The target is a DUF1801 domain-containing protein from Gammaproteobacteria, and the sequence used may be a single domain of it. Its site combines a helix, several strands and nearby loops, with hydrophobic side chains flanked by lysines and glutamates.

Target sequence: MEQITIRIDWKLKSPNNYFLFFNCQTKLIDTFRELHDGKLAFQGNRAIVLNLTEPLPKAPIKQCLELALTYQQRKHLPLLGA

The binder is a nanobody (VHH) of 126 residues, numbered sequentially rather than by an antibody scheme. All structures and binding outcomes here are computed predictions, not assay measurements.

Starting nanobody sequence: QVQLQESGGGLVQAGGSLTLSCAVSGLTHSIYAVGWFRQAPGKEREFVAAINALLESTYYTDSVKGRFTISRDNAKNTVFLQMNSLKPEDTAVYYCAARRYVIDVRGLTVSNMNYWGQGTQVTVSS

The predicted pose of the binder on its target:
Amino acid sequence: MEQITIRIDWKLKSPNNYFLFFNCQTKLIDTFRELHDGKLAFQGNRAIVLNLTEPLPKAPIKQCLELALTYQQRKHLPLLGA
Amino acid sequence: QVQLQESGGGLVQAGGSLTLSCAVSGLTHSIYAVGWFRQAPGKEREFVAAINALLESTYYTDSVKGRFTISRDNAKNTVFLQMNSLKPEDTAVYYCAARRYVIDVRGLTVSNMNYWGQGTQVTVSS
């Protein structure tokens, strides 16, 4: 539970999409939705949805990944200190 | 269509420096990492260094730490390997490789890369 796992997955039924999955027991997706609503697509409280046919939204995605990779240091801060 | 093209190999004396380049195309819509690998005559191909193209985090094999630096020019989609203090045991064919859908560059191996360049020869004379 101390290490945050980020999983990337592609689903056959949605071949133009891939997903960044985050631990649903964290406040990661809730925080990302608050910070980047309108800039990123989400699936429930589990994933960011990315489209292979569109440019990667680099700045929002980089921030989300950096917050996830440093979650243990940030988990007690409002919006993970963002 | 993903393409990786290495350049910058050559002959250099021990203690010298050389910069390798890897031009990357076809990965701009993905999270990916680029690694340098090398294969000396009669040996297995081995990991040298890697960089995540988005996060810019890096990782090096122990034998090159402090001598080699991997970096990236985002405007040109080019990854560089600056090699300083070269030794005869650094003599090898150096390969650029890429793996799509990667966060942690510490897990890159010869068997888990998706795309490979053709390689460039580095020869370090004593």
């Amino acid at each position: 539970m101390e290490q945050i796992t980020i999983r990337i997955d592609w689903k056959l039924k949605s071949p133009n999409n891939y997903f960044l999955f985050f631990n649903c027991q964290t406040k990661l997706i809730d925080t990302f939705r608050e910070l980047h609503d309108g800039k990123l697509a989400f699936q429930g409280n589990r994933a960011i949805v990315l489209n292979l046919t569109e440019p990667l939204p680099k700045a929002p995605i980089k921030q989300c990944l950096e917050l996830a990779l440093t979650y243990q240091q940030r988990k007690h801060l409002p919006l993970l200190g963002a | 269509q993903v393409q990786l093209q290495e350049s910058g190999g050559g002959l250099v004396q021990a203690g010298g420096s050389l910069t390798l380049s890897c031009a990357v195309s076809g990965l701009t819509h993905s999270i990916y990492a680029v690694g340098w690998f090398r294969q000396a005559p009669g040996k297995e191909r081995e990991f040298v260094a890697a960089i995540n193209a988005l996060l810019e985090s890096t990782y090096y094999t122990d034998s090159v730490k402090g001598r080699f630096t991997i970096s990236r020019d985002n405007a040109k989609n080019t990854v560089f390997l600056q090699m300083n203090s070269l030794k005869p045991e650094d003599t090898a064919v150096y390969y650029c490789a890429a793996r799509r859908y990667v966060i942690d560059v510490r897990g890159l191996t010869v068997s888990n890369m998706n795309y490979w360049g053709q390689g460039t020869q580095v020869t370090v004379s004593s």

At the outset, the binder's CDR1 lies against target Tyr18, Leu20 and the loop from Leu52 to Leu56. CDR2 meets the target helix from Lys58 to Leu65, while CDR3 reaches from target Ile6, Ile8 and Tyr18 across to Leu65 and Leu69. Every substitution is in the binder, and each variant is compared with the parent sequence, meaning the best design so far.

The CDR1 substitution p.Ile31Leu leaves predicted affinity about the same. Leucine rests on target Leu20 and Leu56 as isoleucine does, suggesting that either isomer suits this hydrophobic patch. Binder His29 loses its hydrogen bond to the target Leu52 backbone, and binder Ile103 its contact with target Leu65, at no evident cost. The parent sequence is kept.

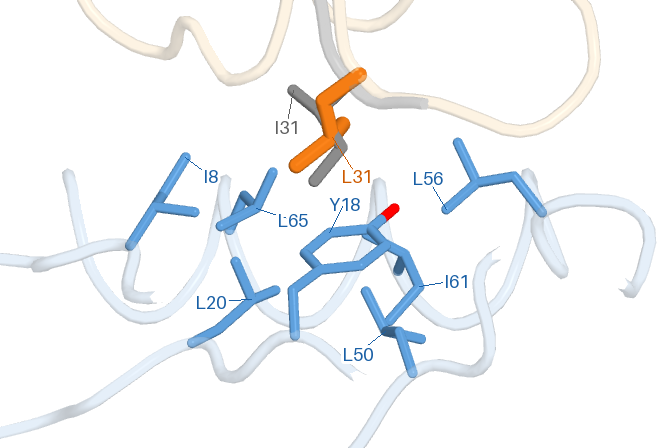
Position 31 with p.Ile31Leu near target Leu20 and Leu56, showing the old side chain in gray, the new one in orange and target residues in blue. In every panel, a dashed line is a polar contact in that particular model; the text counts only contacts that most of the models share.

Together, p.Ser30Asn in CDR1 and p.Tyr101Trp and p.Ile103Asp in CDR3 are predicted to impair binding severely, and no reliable complex emerges. In the parent sequence, Ser30 only grazes the target, Tyr101 lies on target Ile8, Tyr18 and Leu52, and Ile103 sits among target Ile6, Ile8, Leu65 and Leu69. Burying aspartate's charge there is probably costly, although the substitutions cannot be judged separately.

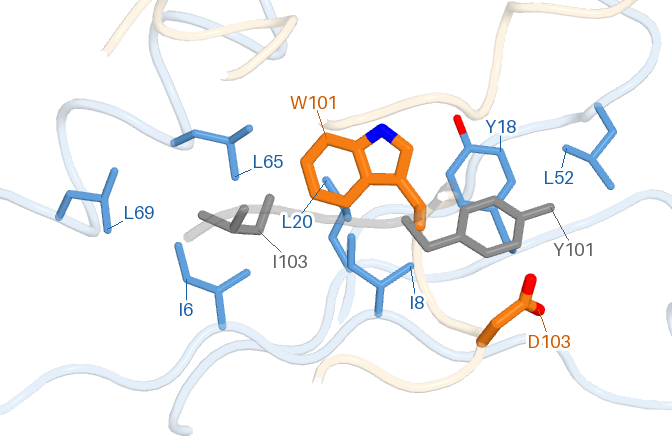
p.Tyr101Trp and p.Ile103Asp overlaid on the parent pose, with target Ile6, Ile8, Tyr18 and Leu65.

With p.Leu54Ala in CDR2 and p.Val102Pro and p.Ile103Leu in CDR3, predicted affinity decreases sharply and the nanobody's placement becomes uncertain. Alanine is probably too short to replace Leu54 against target Lys58, Ile61 and Lys62. Proline could also distort CDR3 where Val102 brushes target Ile8, and leucine could fit differently from Ile103.

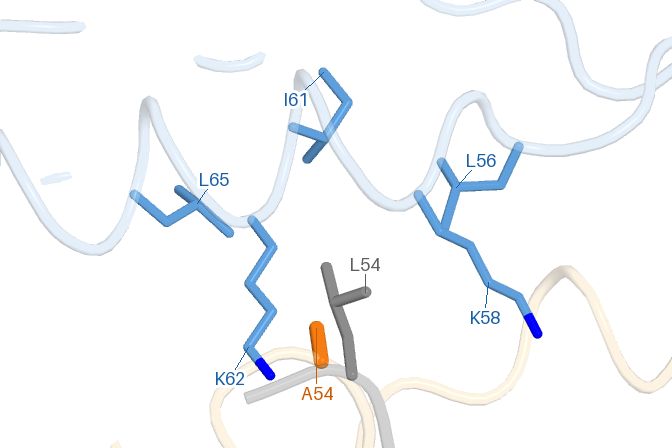
p.Leu54Ala overlaid on the parent pose, with target Lys58, Ile61 and Lys62.

On its own, p.Leu54Gln is predicted to impair binding greatly, again without a dependable pose. Glutamine is near leucine in size but ends in a polar amide. The likely inference is that target Ile61 and the hydrocarbon stems of Lys58 and Lys62 need a nonpolar partner, despite the lysines' charged tips.

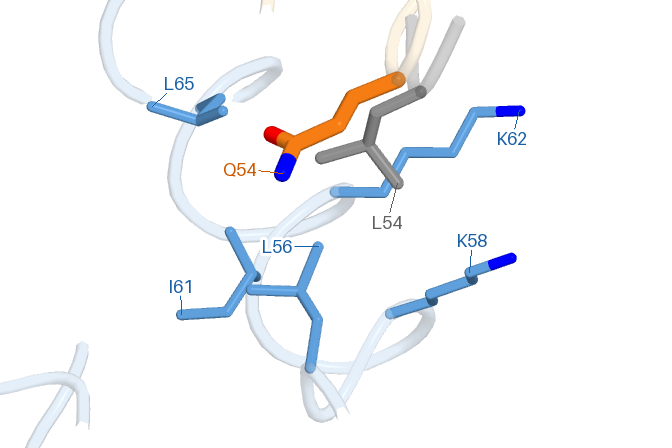
p.Leu54Gln overlaid on the parent pose, beside target Lys58, Ile61 and Lys62.

Combining p.Thr28Ser in CDR1 with p.Leu54Ser and p.Glu56Asp in CDR2 brings a large decrease in predicted affinity and no settled binding mode. Thr28 makes only slight contact with target Leu56, so the CDR2 changes are likelier causes. Serine removes the hydrophobic bulk at 54, and aspartate may be too short to keep Glu56's salt bridge to target Lys62.

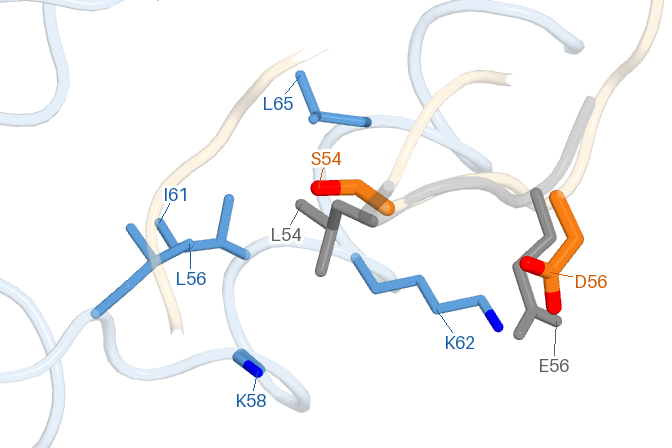
p.Leu54Ser and p.Glu56Asp overlaid on the parent pose, near target Lys58, Ile61 and Lys62.

The CDR3 substitution p.Tyr101Phe is predicted to improve binding. The ring keeps its contacts with target Ile8, Tyr18 and Leu52 and now also meets Trp10, while binder framework residue Asn74 gains a hydrogen bond to target Lys58. Dropping the hydroxyl plausibly suits these largely nonpolar surroundings. This variant becomes the parent sequence.

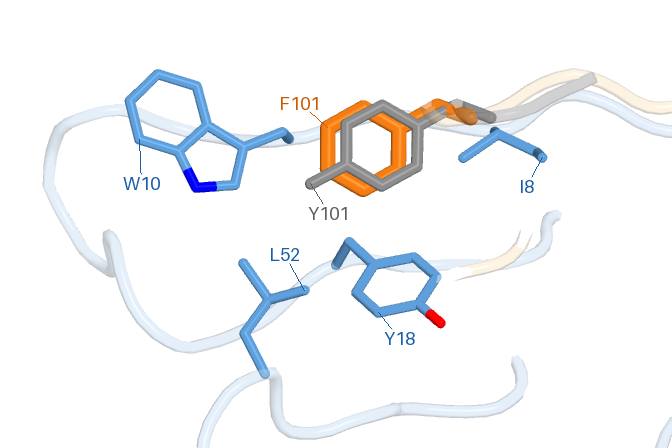
p.Tyr101Phe among target Ile8, Trp10, Tyr18 and Leu52.

The set p.Ser30Gly, p.Ile31Leu and p.Leu54Tyr is predicted to impair binding strongly, leaving no trustworthy pose. Leucine at 31 is tolerated alone in the starting design, which points toward the other changes. Glycine may loosen CDR1, and tyrosine may be too bulky for the space Leu54 occupies between target Leu56, Lys58, Ile61 and Lys62.

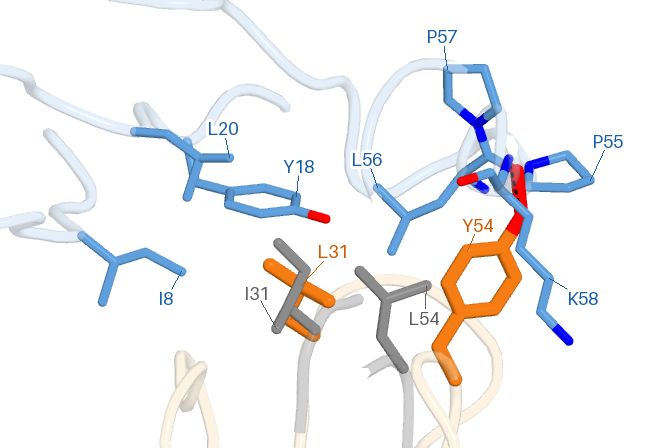
p.Ile31Leu and p.Leu54Tyr, with target Tyr18, Leu20, Leu56 and Lys58.

When p.His29Ser, p.Ser30Leu and p.Leu54Ile are made together, predicted affinity increases. Ser29 keeps histidine's hydrogen bonds to target Tyr18 and the Leu52 backbone but gives up Glu54 and Pro55. Leu30 lies against target Tyr18, which serine only skims, and Ile54 holds target Leu56, Lys58 and Lys62 while releasing Ile61.

Elsewhere, binder Thr28 and Ala53 gain backbone hydrogen bonds to target Leu56 and Lys58 respectively, and binder Leu55 reaches target Leu69. Binder Ile31 stops packing on target Tyr18, and Phe101 leaves target Leu52. The loops appear to reseat, so no single substitution earns the credit. All three carry into the new parent sequence.

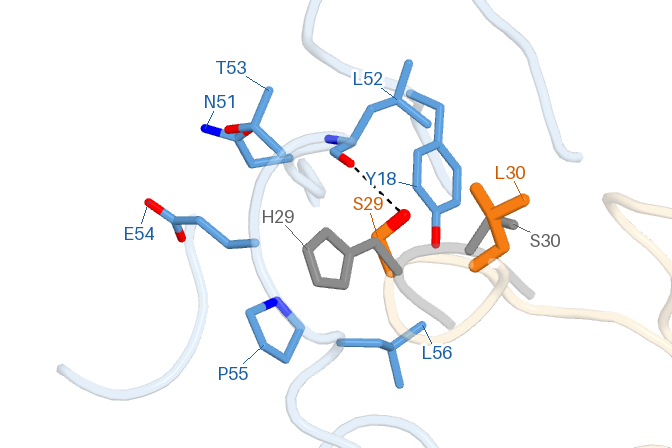
p.His29Ser and p.Ser30Leu beside target Tyr18, Leu52, Glu54 and Pro55.

For p.Thr28Tyr, p.Ile31Asp and p.Phe101Ile in combination, predicted affinity decreases steeply, with no credible docked structure. Aspartate puts a charge where Ile31 meets target Leu20, Leu56 and Ile61, and isoleucine removes the ring lying on target Ile8 and Tyr18. Either could explain the result, and the effect of tyrosine at 28 is unresolved.

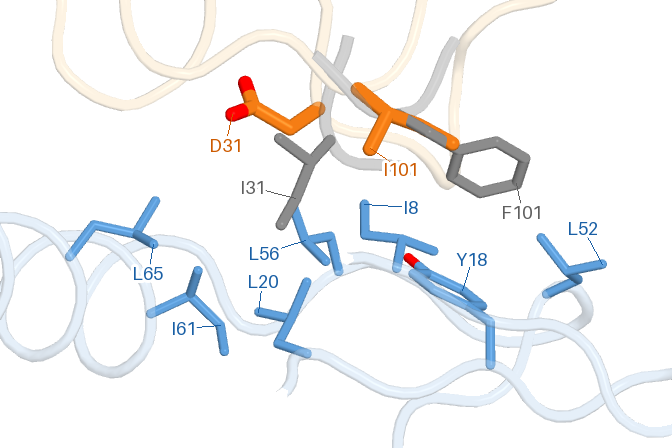
p.Ile31Asp and p.Phe101Ile, with target Ile8, Tyr18, Leu20 and Leu56.

Alone, p.Thr28Lys is predicted to have little effect on binding. Lysine keeps threonine's backbone-to-backbone hydrogen bond with target Leu56. That bond uses no side-chain atoms, which probably explains the tolerance. The parent sequence retains Thr28.

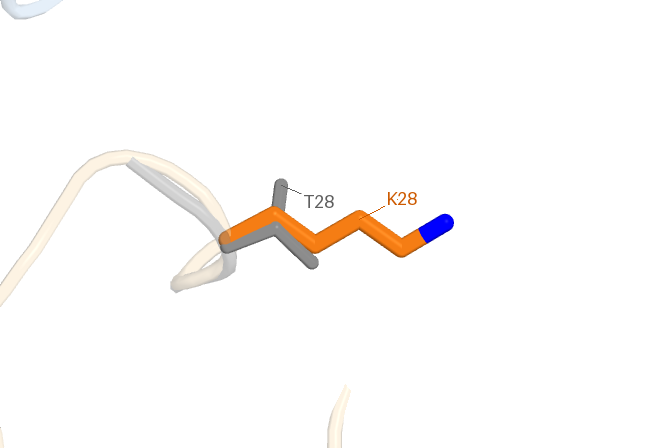
p.Thr28Lys, with no target residue near enough to be drawn.

The single substitution p.Leu30Gly is predicted to impair binding substantially. Leucine's packing on target Tyr18 gives way to glancing contact with Tyr18 and Leu56, and binder Phe101 returning to target Leu52 does not compensate. The leucine side chain therefore seems to matter, though glycine's flexibility may add to the loss.

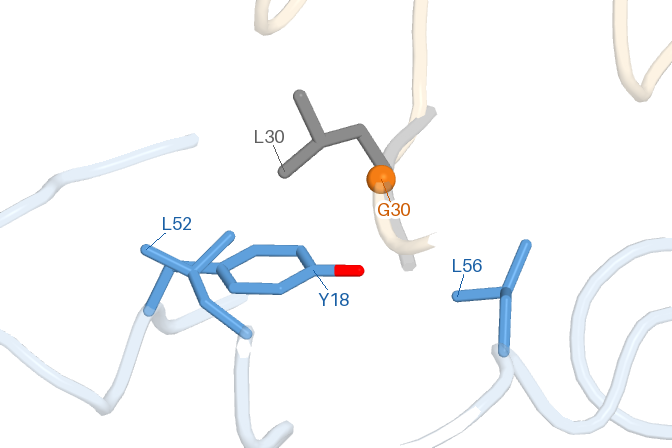
p.Leu30Gly near target Tyr18, Leu52 and Leu56.

With p.Ile31Gln, predicted affinity decreases by a wide margin. The backbone hydrogen bond to target Tyr18 survives, but the side chain trades target Leu20, Leu56 and Ile61 for Ile8. Binder Ala53 and Ile103 lose their contacts with target Lys58 and Leu69 respectively, although binder Leu30 gains target Leu52 and binder Asn77 bonds to Lys58. A polar amide appears ill suited to the patch that both isoleucine and leucine can fill.

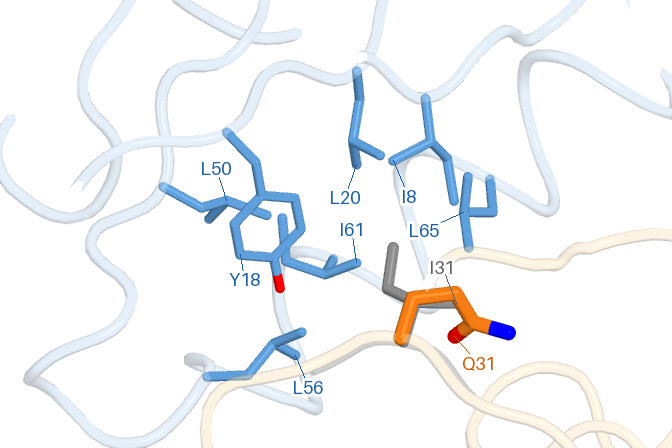
p.Ile31Gln, with target Ile8, Leu20, Leu56 and Ile61.

In CDR3, p.Arg106Thr leaves predicted affinity essentially unchanged. Arginine has only marginal contact with target Met1, and threonine has no persistent partner, so this position seems peripheral. The parent sequence keeps Arg106.

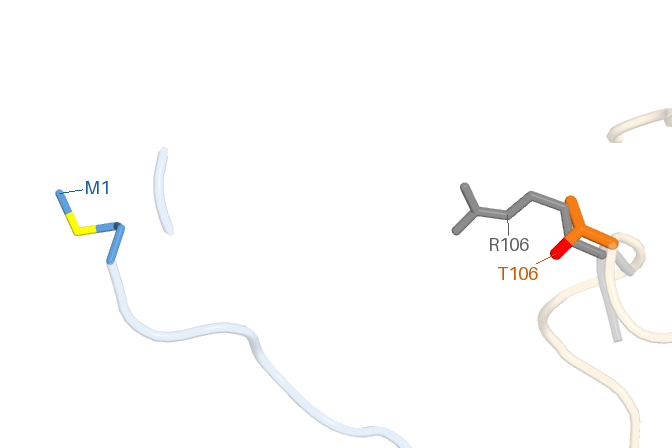
p.Arg106Thr near target Met1.

A variant carrying p.Ser29Glu, p.Leu30Ile and p.Ala53Pro is predicted to impair binding heavily. Glu29 loses serine's hydrogen bond to the target Leu52 backbone and lies against target Glu54, a like charge, while Ile30 still covers target Tyr18. Pro53 loses alanine's backbone bond to target Lys58. Binder Asn74 also loses Lys58, binder Ile103 leaves target Leu69, and framework Arg72 exchanges one like-charged neighbor, target Lys58, for Lys62. The changes at 29 and 53 are plausible causes, but neither is isolated.

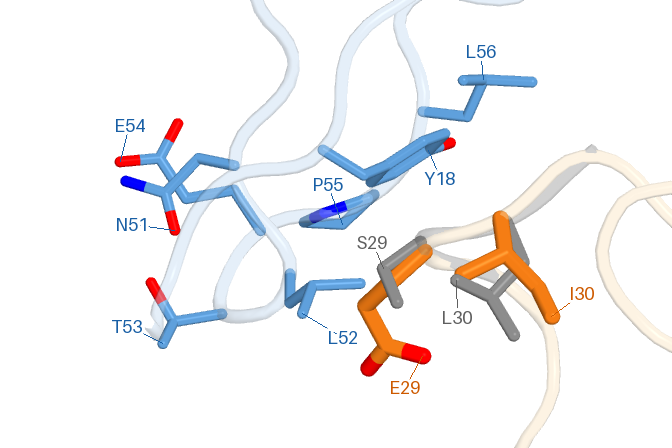
p.Ser29Glu and p.Leu30Ile beside target Tyr18, Leu52 and Glu54.

The substitutions p.Thr28Asn, p.Ile31Phe and p.Asp104Tyr together give a major decrease in predicted affinity. Phe31 reaches target Ile8, Leu20, Leu50 and Ile61, but lacks isoleucine's contact with Leu56 and backbone bond to Tyr18. Asn28 loses the backbone bond to target Leu56, and binder Ser29 loses its hold on target Tyr18 and Leu52. CDR3 position 104 has no stable contact before or after. The larger ring may displace CDR1, at a cost that new packing by binder Leu30 and Ile54 on the target helix does not repay.

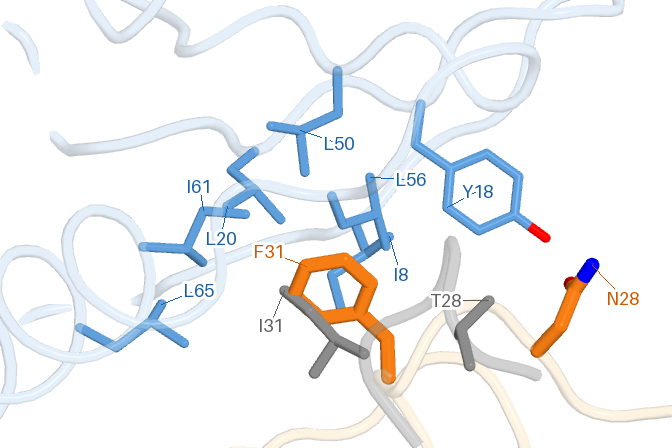
p.Ile31Phe and p.Thr28Asn, with target Ile8, Tyr18, Leu20, Leu50 and Leu56.

Made jointly, p.Ser29Asp, p.Glu56Lys and p.Ile103Tyr are predicted to impair binding drastically, and the complex cannot be placed with confidence. Aspartate may disrupt Ser29's bond to the target Leu52 backbone, and lysine would turn the salt bridge with target Lys62 into a repulsion. Tyrosine may crowd target Ile6, Ile8, Leu65 and Leu69. Their separate contributions are unknown.

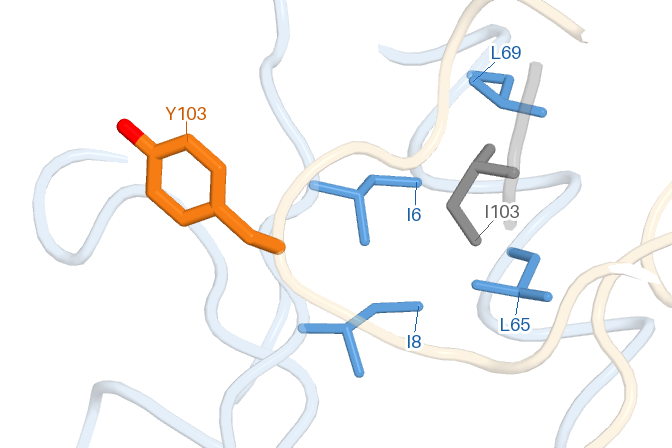
p.Ile103Tyr overlaid on the parent pose, among target Ile6, Ile8, Leu65 and Leu69.

With p.Ala53Gln, p.Leu55Tyr and p.Glu56Asp, all in CDR2, predicted affinity decreases greatly and no convincing pose forms. In the parent sequence, these positions supply the backbone bond to target Lys58, packing on Leu65 and Leu69, and the salt bridge to Lys62. Added bulk at 53 or 55, or shorter reach at 56, could each unseat the loop.

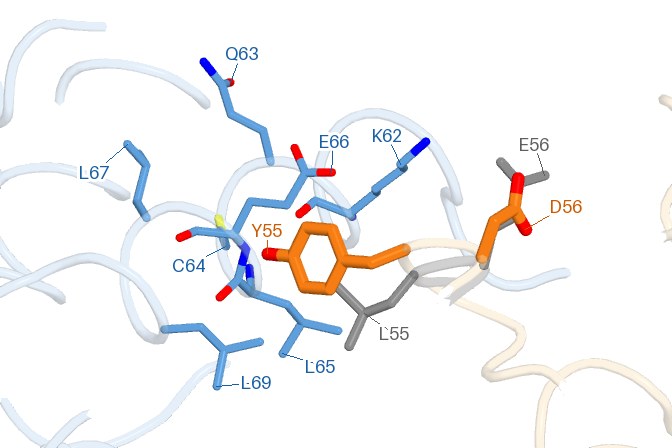
p.Leu55Tyr and p.Glu56Asp overlaid on the parent pose, with target Lys62, Leu65 and Leu69.

The best design overall carries p.His29Ser, p.Ser30Leu, p.Leu54Ile and p.Tyr101Phe. Its predicted affinity is far higher than that of the starting nanobody, and its modelled interface is moderately confident.

Final nanobody sequence: QVQLQESGGGLVQAGGSLTLSCAVSGLTSLIYAVGWFRQAPGKEREFVAAINAILESTYYTDSVKGRFTISRDNAKNTVFLQMNSLKPEDTAVYYCAARRFVIDVRGLTVSNMNYWGQGTQVTVSS

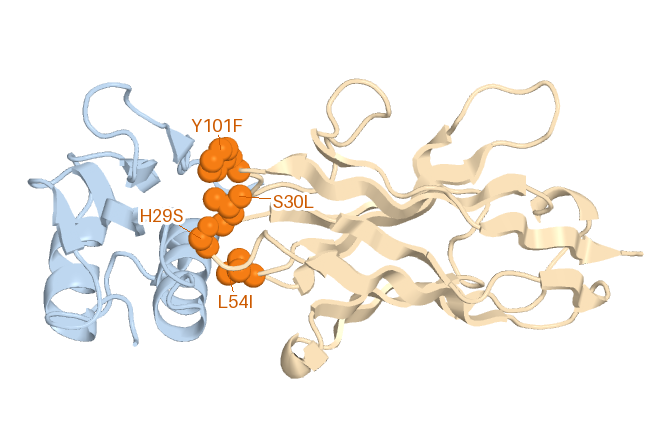
The final complex, with the target in pale blue, the binder in pale orange and side chains that differ from the start as orange spheres.

For this target, the predictions favor hydrophobic side chains of the right size, held in place by backbone hydrogen bonds. The clearest preferences in the binder are leucine over glycine at 30 against target Tyr18, isoleucine or leucine at 31 against target Leu20 and Leu56, leucine or isoleucine at 54 along target Lys58 and Lys62, and phenylalanine over tyrosine at 101 against target Ile8 and Tyr18.

Support for keeping binder Ser29 by the target Leu52 backbone, Ala53 by Lys58, Leu55 and Ile103 on Leu65 and Leu69, and Glu56 opposite Lys62 is less direct, because these positions change only in combinations. Binder positions 28 and 106 tolerate lysine and threonine respectively. The predictions disfavor polar side chains at 31 and 54 and glycine at 30. More tentatively, they argue against large aromatic rings at 31, 54, 55 and 103, acidic residues at 29 and 103, proline at 53, and a positive charge facing target Lys62.